The target was the methylated-DNA--[protein]-cysteine S-methyltransferase of Aliarcobacter thereius.

Target sequence: MNSESKIFFSSFTIHKITFQVISYDSDLIYLSPFSKDFNKSLEFFKKELNSEYVEKNDEEFIKLKEELIEYFNNKRVSFTISYKTFGTEFQKKVWNILTTIPYGKTISYKEEASMLGNEKAFRAVANANGRNRISIIIPCHRVISHNGEIGGYTGGIDIKKELLRVESINQKY

Starting minibinder sequence: MLTLEELAAARMVANAGDKEEKELFKKLLQKYAEQNGISVDEAEDAVDKANDEYEENLELLEKHIAKVNEQYGVEELKKLVAQ

Structure prediction before any mutation:
Amino acid sequence: MNSESKIFFSSFTIHKITFQVISYDSDLIYLSPFSKDFNKSLEFFKKELNSEYVEKNDEEFIKLKEELIEYFNNKRVSFTISYKTFGTEFQKKVWNILTTIPYGKTISYKEEASMLGNEKAFRAVANANGRNRISIIIPCHRVISHNGEIGGYTGGIDIKKELLRVESINQKY
Amino acid sequence: MLTLEELAAARMVANAGDKEEKELFKKLLQKYAEQNGISVDEAEDAVDKANDEYEENLELLEKHIAKVNEQYGVEELKKLVAQ
Repeated sequence: MNSESKIFFSSFTIHKITFQVISYDSDLIYLSPFSKDFNKSLEFFKKELNSEYVEKNDEEFIKLKEELIEYFNNKRVSFTISYKTFGTEFQKKVWNILTTIPYGKTISYKEEASMLGNEKAFRAVANANGRNRISIIIPCHRVISHNGEIGGYTGGIDIKKELLRVESINQKY
Repeated sequence: MLTLEELAAARMVANAGDKEEKELFKKLLQKYAEQNGISVDEAEDAVDKANDEYEENLELLEKHIAKVNEQYGVEELKKLVAQ
């Protein structure tokens, strides 16, 4: 059954950020700044998809690379890349809310939790944000602490600051 | 002995927390790994699995959130580190 579908992966550098990416059945399933946990993520997907066939394939990700280049050059505010998420029903609800945050805007963890229907869940919401495997496209970088502090980010707080800076360029003036 | 539930609560506090809460969680993660004879990576996997189990059952998740909000803050994490 799984012999016809392959897990493809690649790595590339855009805007001085090295990204690692994974796809399955033509859907993006992983996009992250460099992480020491990449092999762990790959093993997770092998189990989740019941697929042992993994292959590096740079050409699988050409459209994604083009859209990311446009994003970092301030020429793209949304993506057309097909993707799938893997996670709990709560995580998927949180990630769906993230996709509604407009480019160049931020909300707090409490605001995000309120949109889910329970402002008291902001710590659980923050945990789910940290479990996001599809950086930038699912824009967890657009959520900050209610006191205005950046908060955490997969790949490090410096990358989160840079993403927010990139998105703010059109709004400086 | 530090329990998985306590470690999961500390994770939740740290994920929305400041530097101190994050450092306390790192200490608790190391303590849990040491107590159970596992690596820190394996302890982190255990925490992630525990949180996923809460997240698969809204009633359990809401009870966990309420417990964390009521019982866990910086002072409780410090006590867990010290015990």

All structures and outcomes below were computed, not measured, and real binding may differ.

## Trial 1: Tyr72

With p.Tyr72Ile set against the starting design, our first baseline, the advantage in predicted binding went to the baseline. This binder loop residue had no steady target contact as tyrosine and only grazed target Arg123 as isoleucine, so the contacts did not explain the loss.

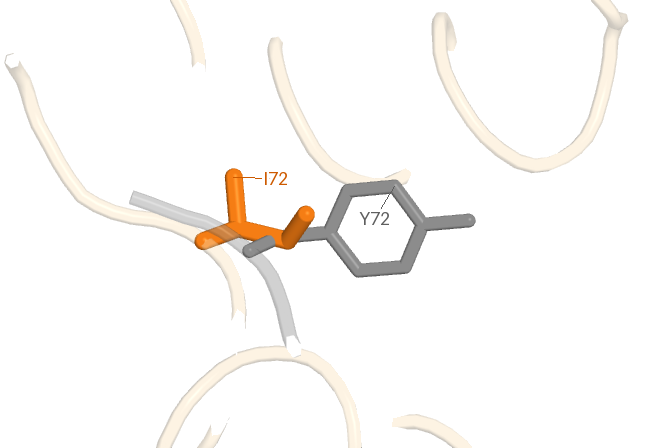
The p.Tyr72Ile site, with the old side chain gray, the new one orange, and no target residue (blue in these close-ups) near enough to draw. Here and below, any dashes link polar atoms that lie close in one sampled model; only those that persist from model to model count as bonds in the text.

## Trial 2: Asp18

The modelled outcome of p.Asp18Ser was improved engagement of the target. Neither side chain at this loop position made steady target contact, but binder Asn15 gained a backbone hydrogen bond to target Arg123. Serine may have helped indirectly, by letting the loop settle differently. This variant became the baseline.

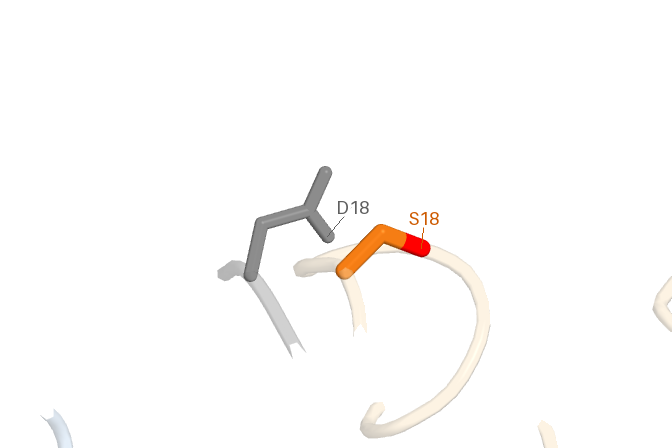
The p.Asp18Ser site, with no target residue near enough to draw.

## Trial 3: Gly17

Carrying p.Gly17Ser, the binder was predicted to bind less well than the baseline. Both residues only brushed target Arg123. Binder Asn15 traded its packing on that arginine for target Ala126, and binder Glu21 lost its salt bridge to the arginine. The loop may have needed a backbone conformation that comes easily only to glycine, which was kept.

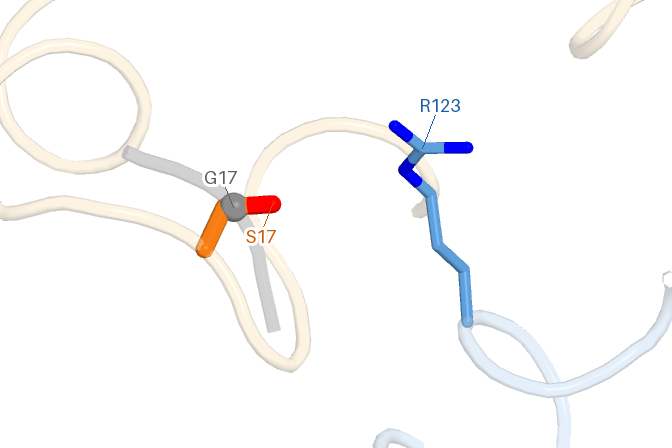
The p.Gly17Ser site beside target Arg123.

## Trial 4: Leu61

In the model, p.Leu61Ala left binding no better or worse. Alanine in helix 4 still packed against target Phe90, as leucine had. Binder Glu56 and Asn57 picked up target Glu89, while binder Glu55 let go of target Thr88 and binder Asn15 lost its hydrogen bond to target Arg123. These shifts may have cancelled out. Leucine stayed.

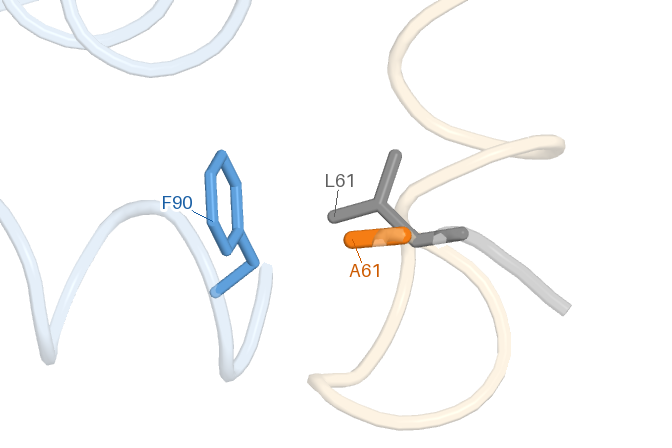
The p.Leu61Ala site beside target Phe90.

## Trial 5: Glu21

The p.Glu21Leu form performed worse than the baseline in the prediction. Glutamate in helix 2 had formed a salt bridge with target Arg123, whereas leucine found no steady partner. Binder Asn15 also lost its hold on that arginine, suggesting that the charge pair had helped position it. The mutation was dropped.

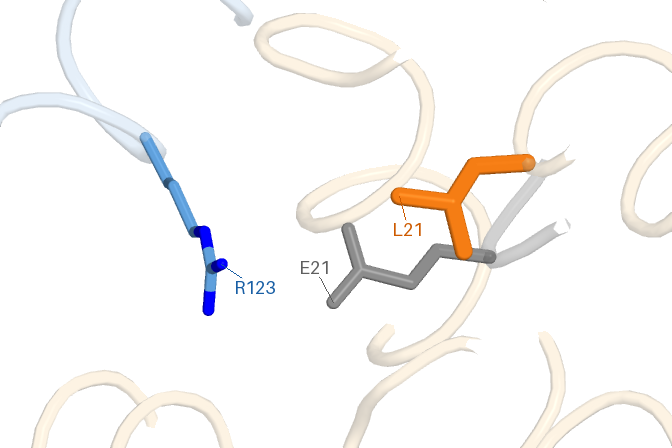
The p.Glu21Leu site beside target Arg123.

## Trial 6: Asp48

For predicted binding, p.Asp48Asn against the baseline was a tie. Aspartate in helix 3 had only skimmed target Arg131, and asparagine packed against it. Neither the closer contact nor the missing charge seemed to matter much, and aspartate remained.

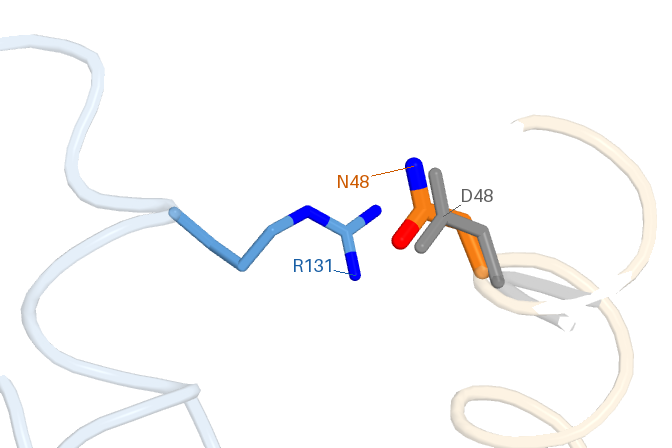
The p.Asp48Asn site beside target Arg131.

## Trial 7: Ile65

The computed outcome of p.Ile65Leu was a loss of engagement. Both isomers packed from helix 4 onto target Ala121 and Ala124. Although helix 1 gained some packing, the salt bridge from binder Glu21 to target Arg123 disappeared, and binder Glu55 and Glu56 lost packing on target Gln91 and Thr88, respectively. Leucine's different branching may have shifted how the binder sat, so isoleucine was retained.

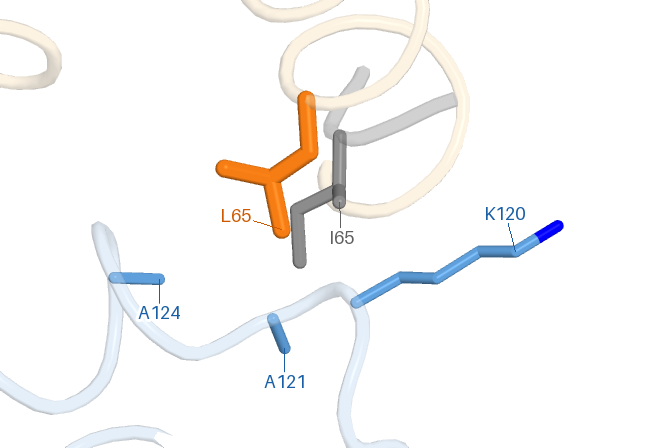
The p.Ile65Leu site with target Lys120, Ala121 and Ala124.

## Trial 8: Glu55

With p.Glu55Met, predicted binding was impaired relative to the baseline. Glutamate in helix 3 had hydrogen-bonded to target Thr88 and Gln91 and made a backbone-to-backbone hydrogen bond with target Phe90. Methionine preserved the packing on these residues and extended it to target Ala124 and Asn127, but the hydrogen bonds were gone. Extra nonpolar contact was apparently a poor substitute, and the baseline stood.

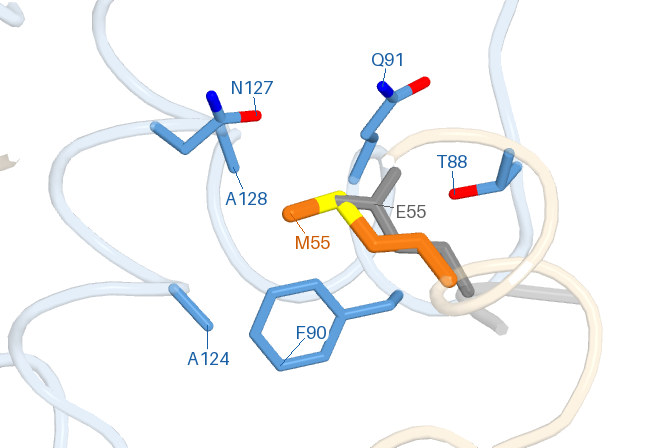
The p.Glu55Met site with target Thr88, Phe90, Gln91, Ala124, Asn127 and Ala128.

## Trial 9: Glu55 again

In the model, p.Glu55Gln left the binder far worse at binding. Glutamine kept the hydrogen bond to target Gln91 and added one to Asn127, but lost those to Thr88 and the Phe90 backbone. Methionine had lost these too, suggesting that the site depended on the carboxylate and the geometry it supported. The contacts did not show why the milder substitution cost so much. Glutamate stayed.

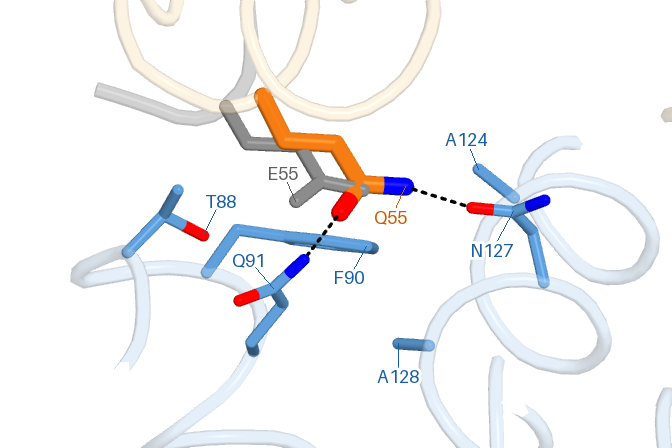
The p.Glu55Gln site with target Thr88, Phe90, Gln91, Ala124, Asn127 and Ala128.

## Trial 10: Leu61 again

The p.Leu61Phe form was predicted to outperform the baseline. Leucine had packed only on target Phe90, while phenylalanine also reached target Ala124. Since alanine had tied with leucine, the gain probably came from a ring large enough to span the hydrophobic patch. It came despite binder Asn15 releasing target Arg123 and binder Asp41 approaching the like-charged target Asp37. The new baseline carried p.Asp18Ser + p.Leu61Phe.

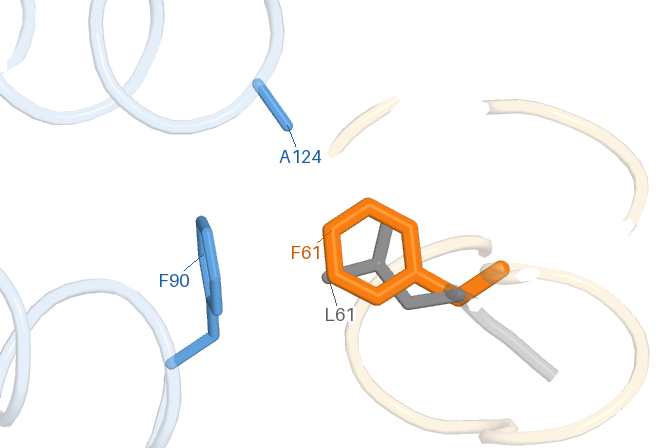
The p.Leu61Phe site with target Phe90 and Ala124.

## Trial 11: His64

Comparing p.His64Met with the baseline gave a tie in modelled binding. Neither residue at this helix 4 position touched the target steadily. Binder Arg11 gained a hydrogen bond to target Asn127 but also neared the positive charge of target Arg131, perhaps offsetting any benefit. Histidine was kept.

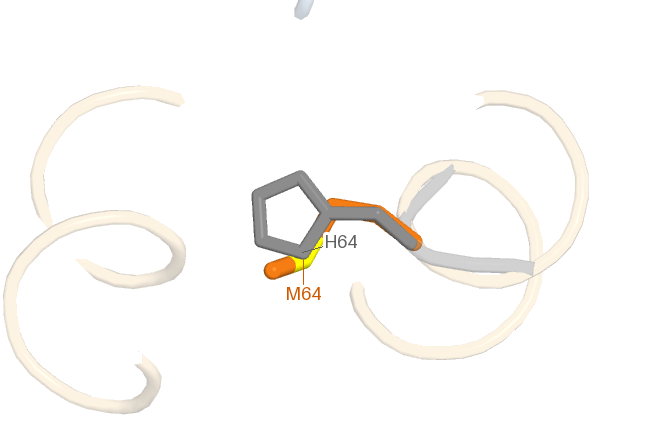
The p.His64Met site, with no target residue near enough to draw.

## Trial 12: Val81

The predicted outcome of p.Val81Ala was essentially no change in engagement. This helix 5 position lay outside the interface with either side chain. Binder Ala16 regained packing on target Tyr109 to no evident effect, and the baseline stood.

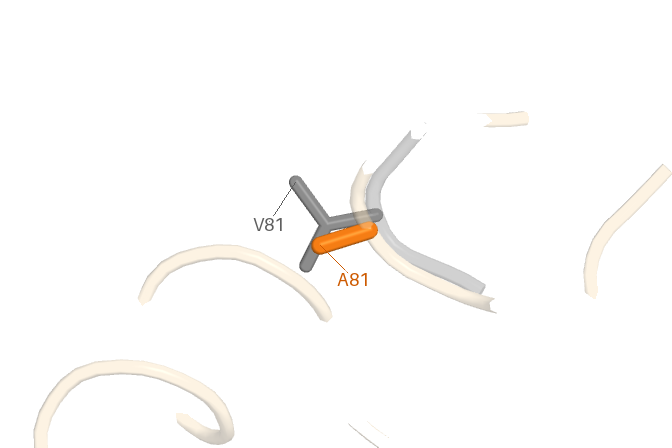
The p.Val81Ala site, with no target residue near enough to draw.

## Trial 13: Met12

Carrying p.Met12Glu, the binder was severely impaired in predicted binding. Methionine in helix 1 had packed against target Arg123 and Ala124. The variant could not be placed reliably on the target, so its contacts were unknown. Despite the nearby arginine, the site probably needed a nonpolar side chain, as burying a carboxylate is costly. Methionine remained.

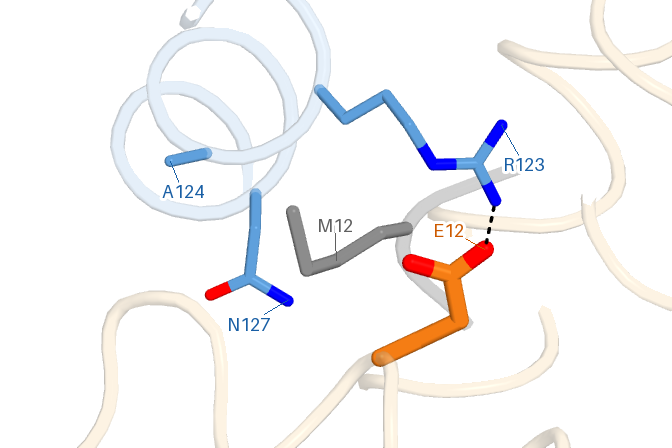
The p.Met12Glu site with target Arg123, Ala124 and Asn127.

## Trial 14: Asp48 again

In the model, p.Asp48His made no clear difference to binding. In this baseline, aspartate both packed on target Arg131 and formed a salt bridge with it. Histidine kept only the packing, while binder Asp41 gained a salt bridge to target Lys36. Together with the asparagine result, this suggested that the charge at position 48 was dispensable. The mutation was not adopted.

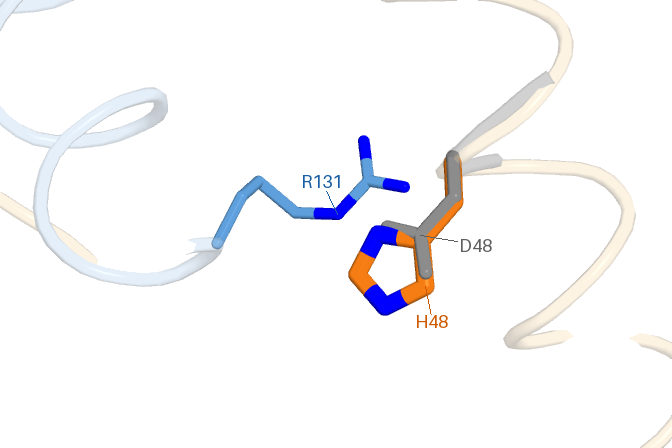
The p.Asp48His site beside target Arg131.

## Trial 15: Glu56

The p.Glu56Tyr form fared far worse than the baseline in the prediction. Glutamate in helix 3 had packed against target Thr88, but with tyrosine the model found no trustworthy binding arrangement. A bulky ring may have crowded this target loop, though there were no contacts to confirm it. Glutamate was retained.

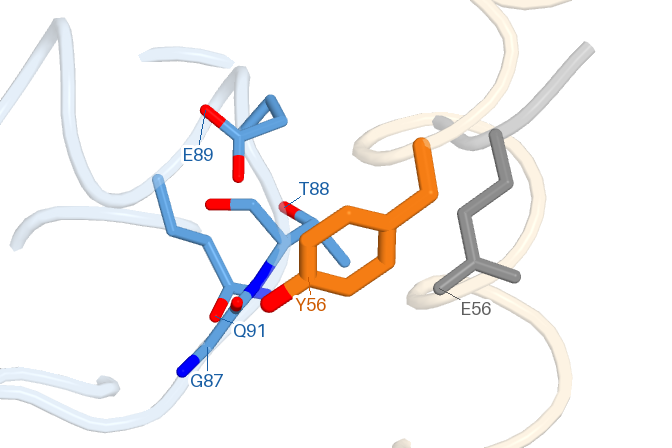
The p.Glu56Tyr site, laid onto the baseline's pose, with target Gly87, Thr88, Glu89 and Gln91.

## Trial 16: Asn15

Between p.Asn15His and the baseline, the predicted advantage went to the variant. Asparagine in helix 1 had packed on target Ala126 and Asn127 and hydrogen-bonded to the latter. Histidine gave up that bond but kept the packing and extended it to target Gly130, Gly152 and Tyr153. Glycines leave backbone exposed for a flat ring to lie against, and this broader fit probably outweighed both the lost bond and binder Ala16's lost packing on target Arg123. The mutation was carried forward.

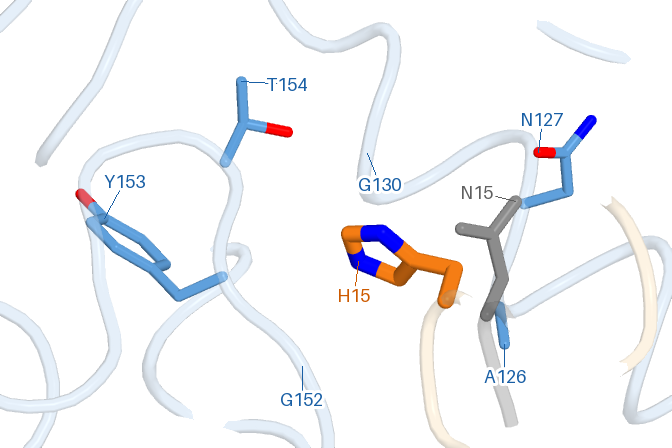
The p.Asn15His site with target Ala126, Asn127, Gly130, Gly152, Tyr153 and Thr154.

## What the predictions favored

The best design carried p.Asn15His + p.Asp18Ser + p.Leu61Phe. It had a confidently modelled interface and was predicted to bind far better than the starting design.

Final sequence: MLTLEELAAARMVAHAGSKEEKELFKKLLQKYAEQNGISVDEAEDAVDKANDEYEENLELFEKHIAKVNEQYGVEELKKLVAQ

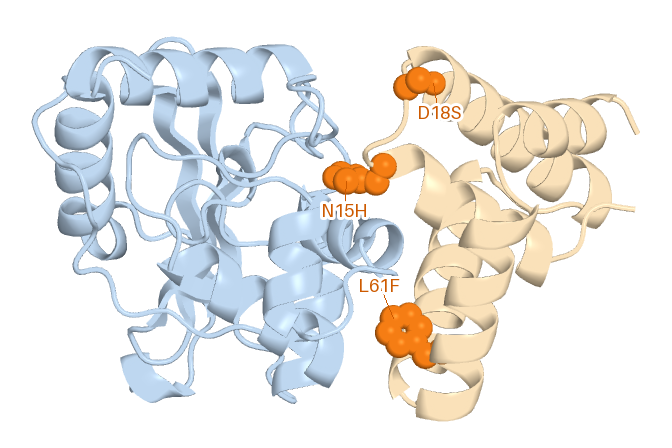
The final complex, with the target pale blue, the binder pale orange and the side chains that differ from the start as orange spheres.

The predictions favored a nonpolar center, with binder Met12, Phe61 and Ile65 converging on target Ala124 and spreading onto Arg123, Phe90 and Ala121, respectively. An aromatic ring did best at binder position 61, as did histidine at position 15, facing the target's glycine-rich surface.

Beside this center, target Thr88 and Gln91 were best served by binder Glu55, accompanied by Glu56 and by Asp52, which also paired with target Arg131. In the binder loop near target Arg123, the model preferred glycine at 17 and serine at 18. It also preferred glutamate to leucine at 21, although that salt bridge was not among the final contacts. Binder positions 48, 64 and 81 tolerated the substitutions tried.

The costliest predicted changes were an acid at binder position 12, an amide at 55 and tyrosine at 56. Methionine at 55, leucine at 65 and isoleucine at 72 were also disfavored. Overall, the predictions favored widening the packing with well-placed rings while preserving the hydrogen bonds around target Thr88 and Gln91.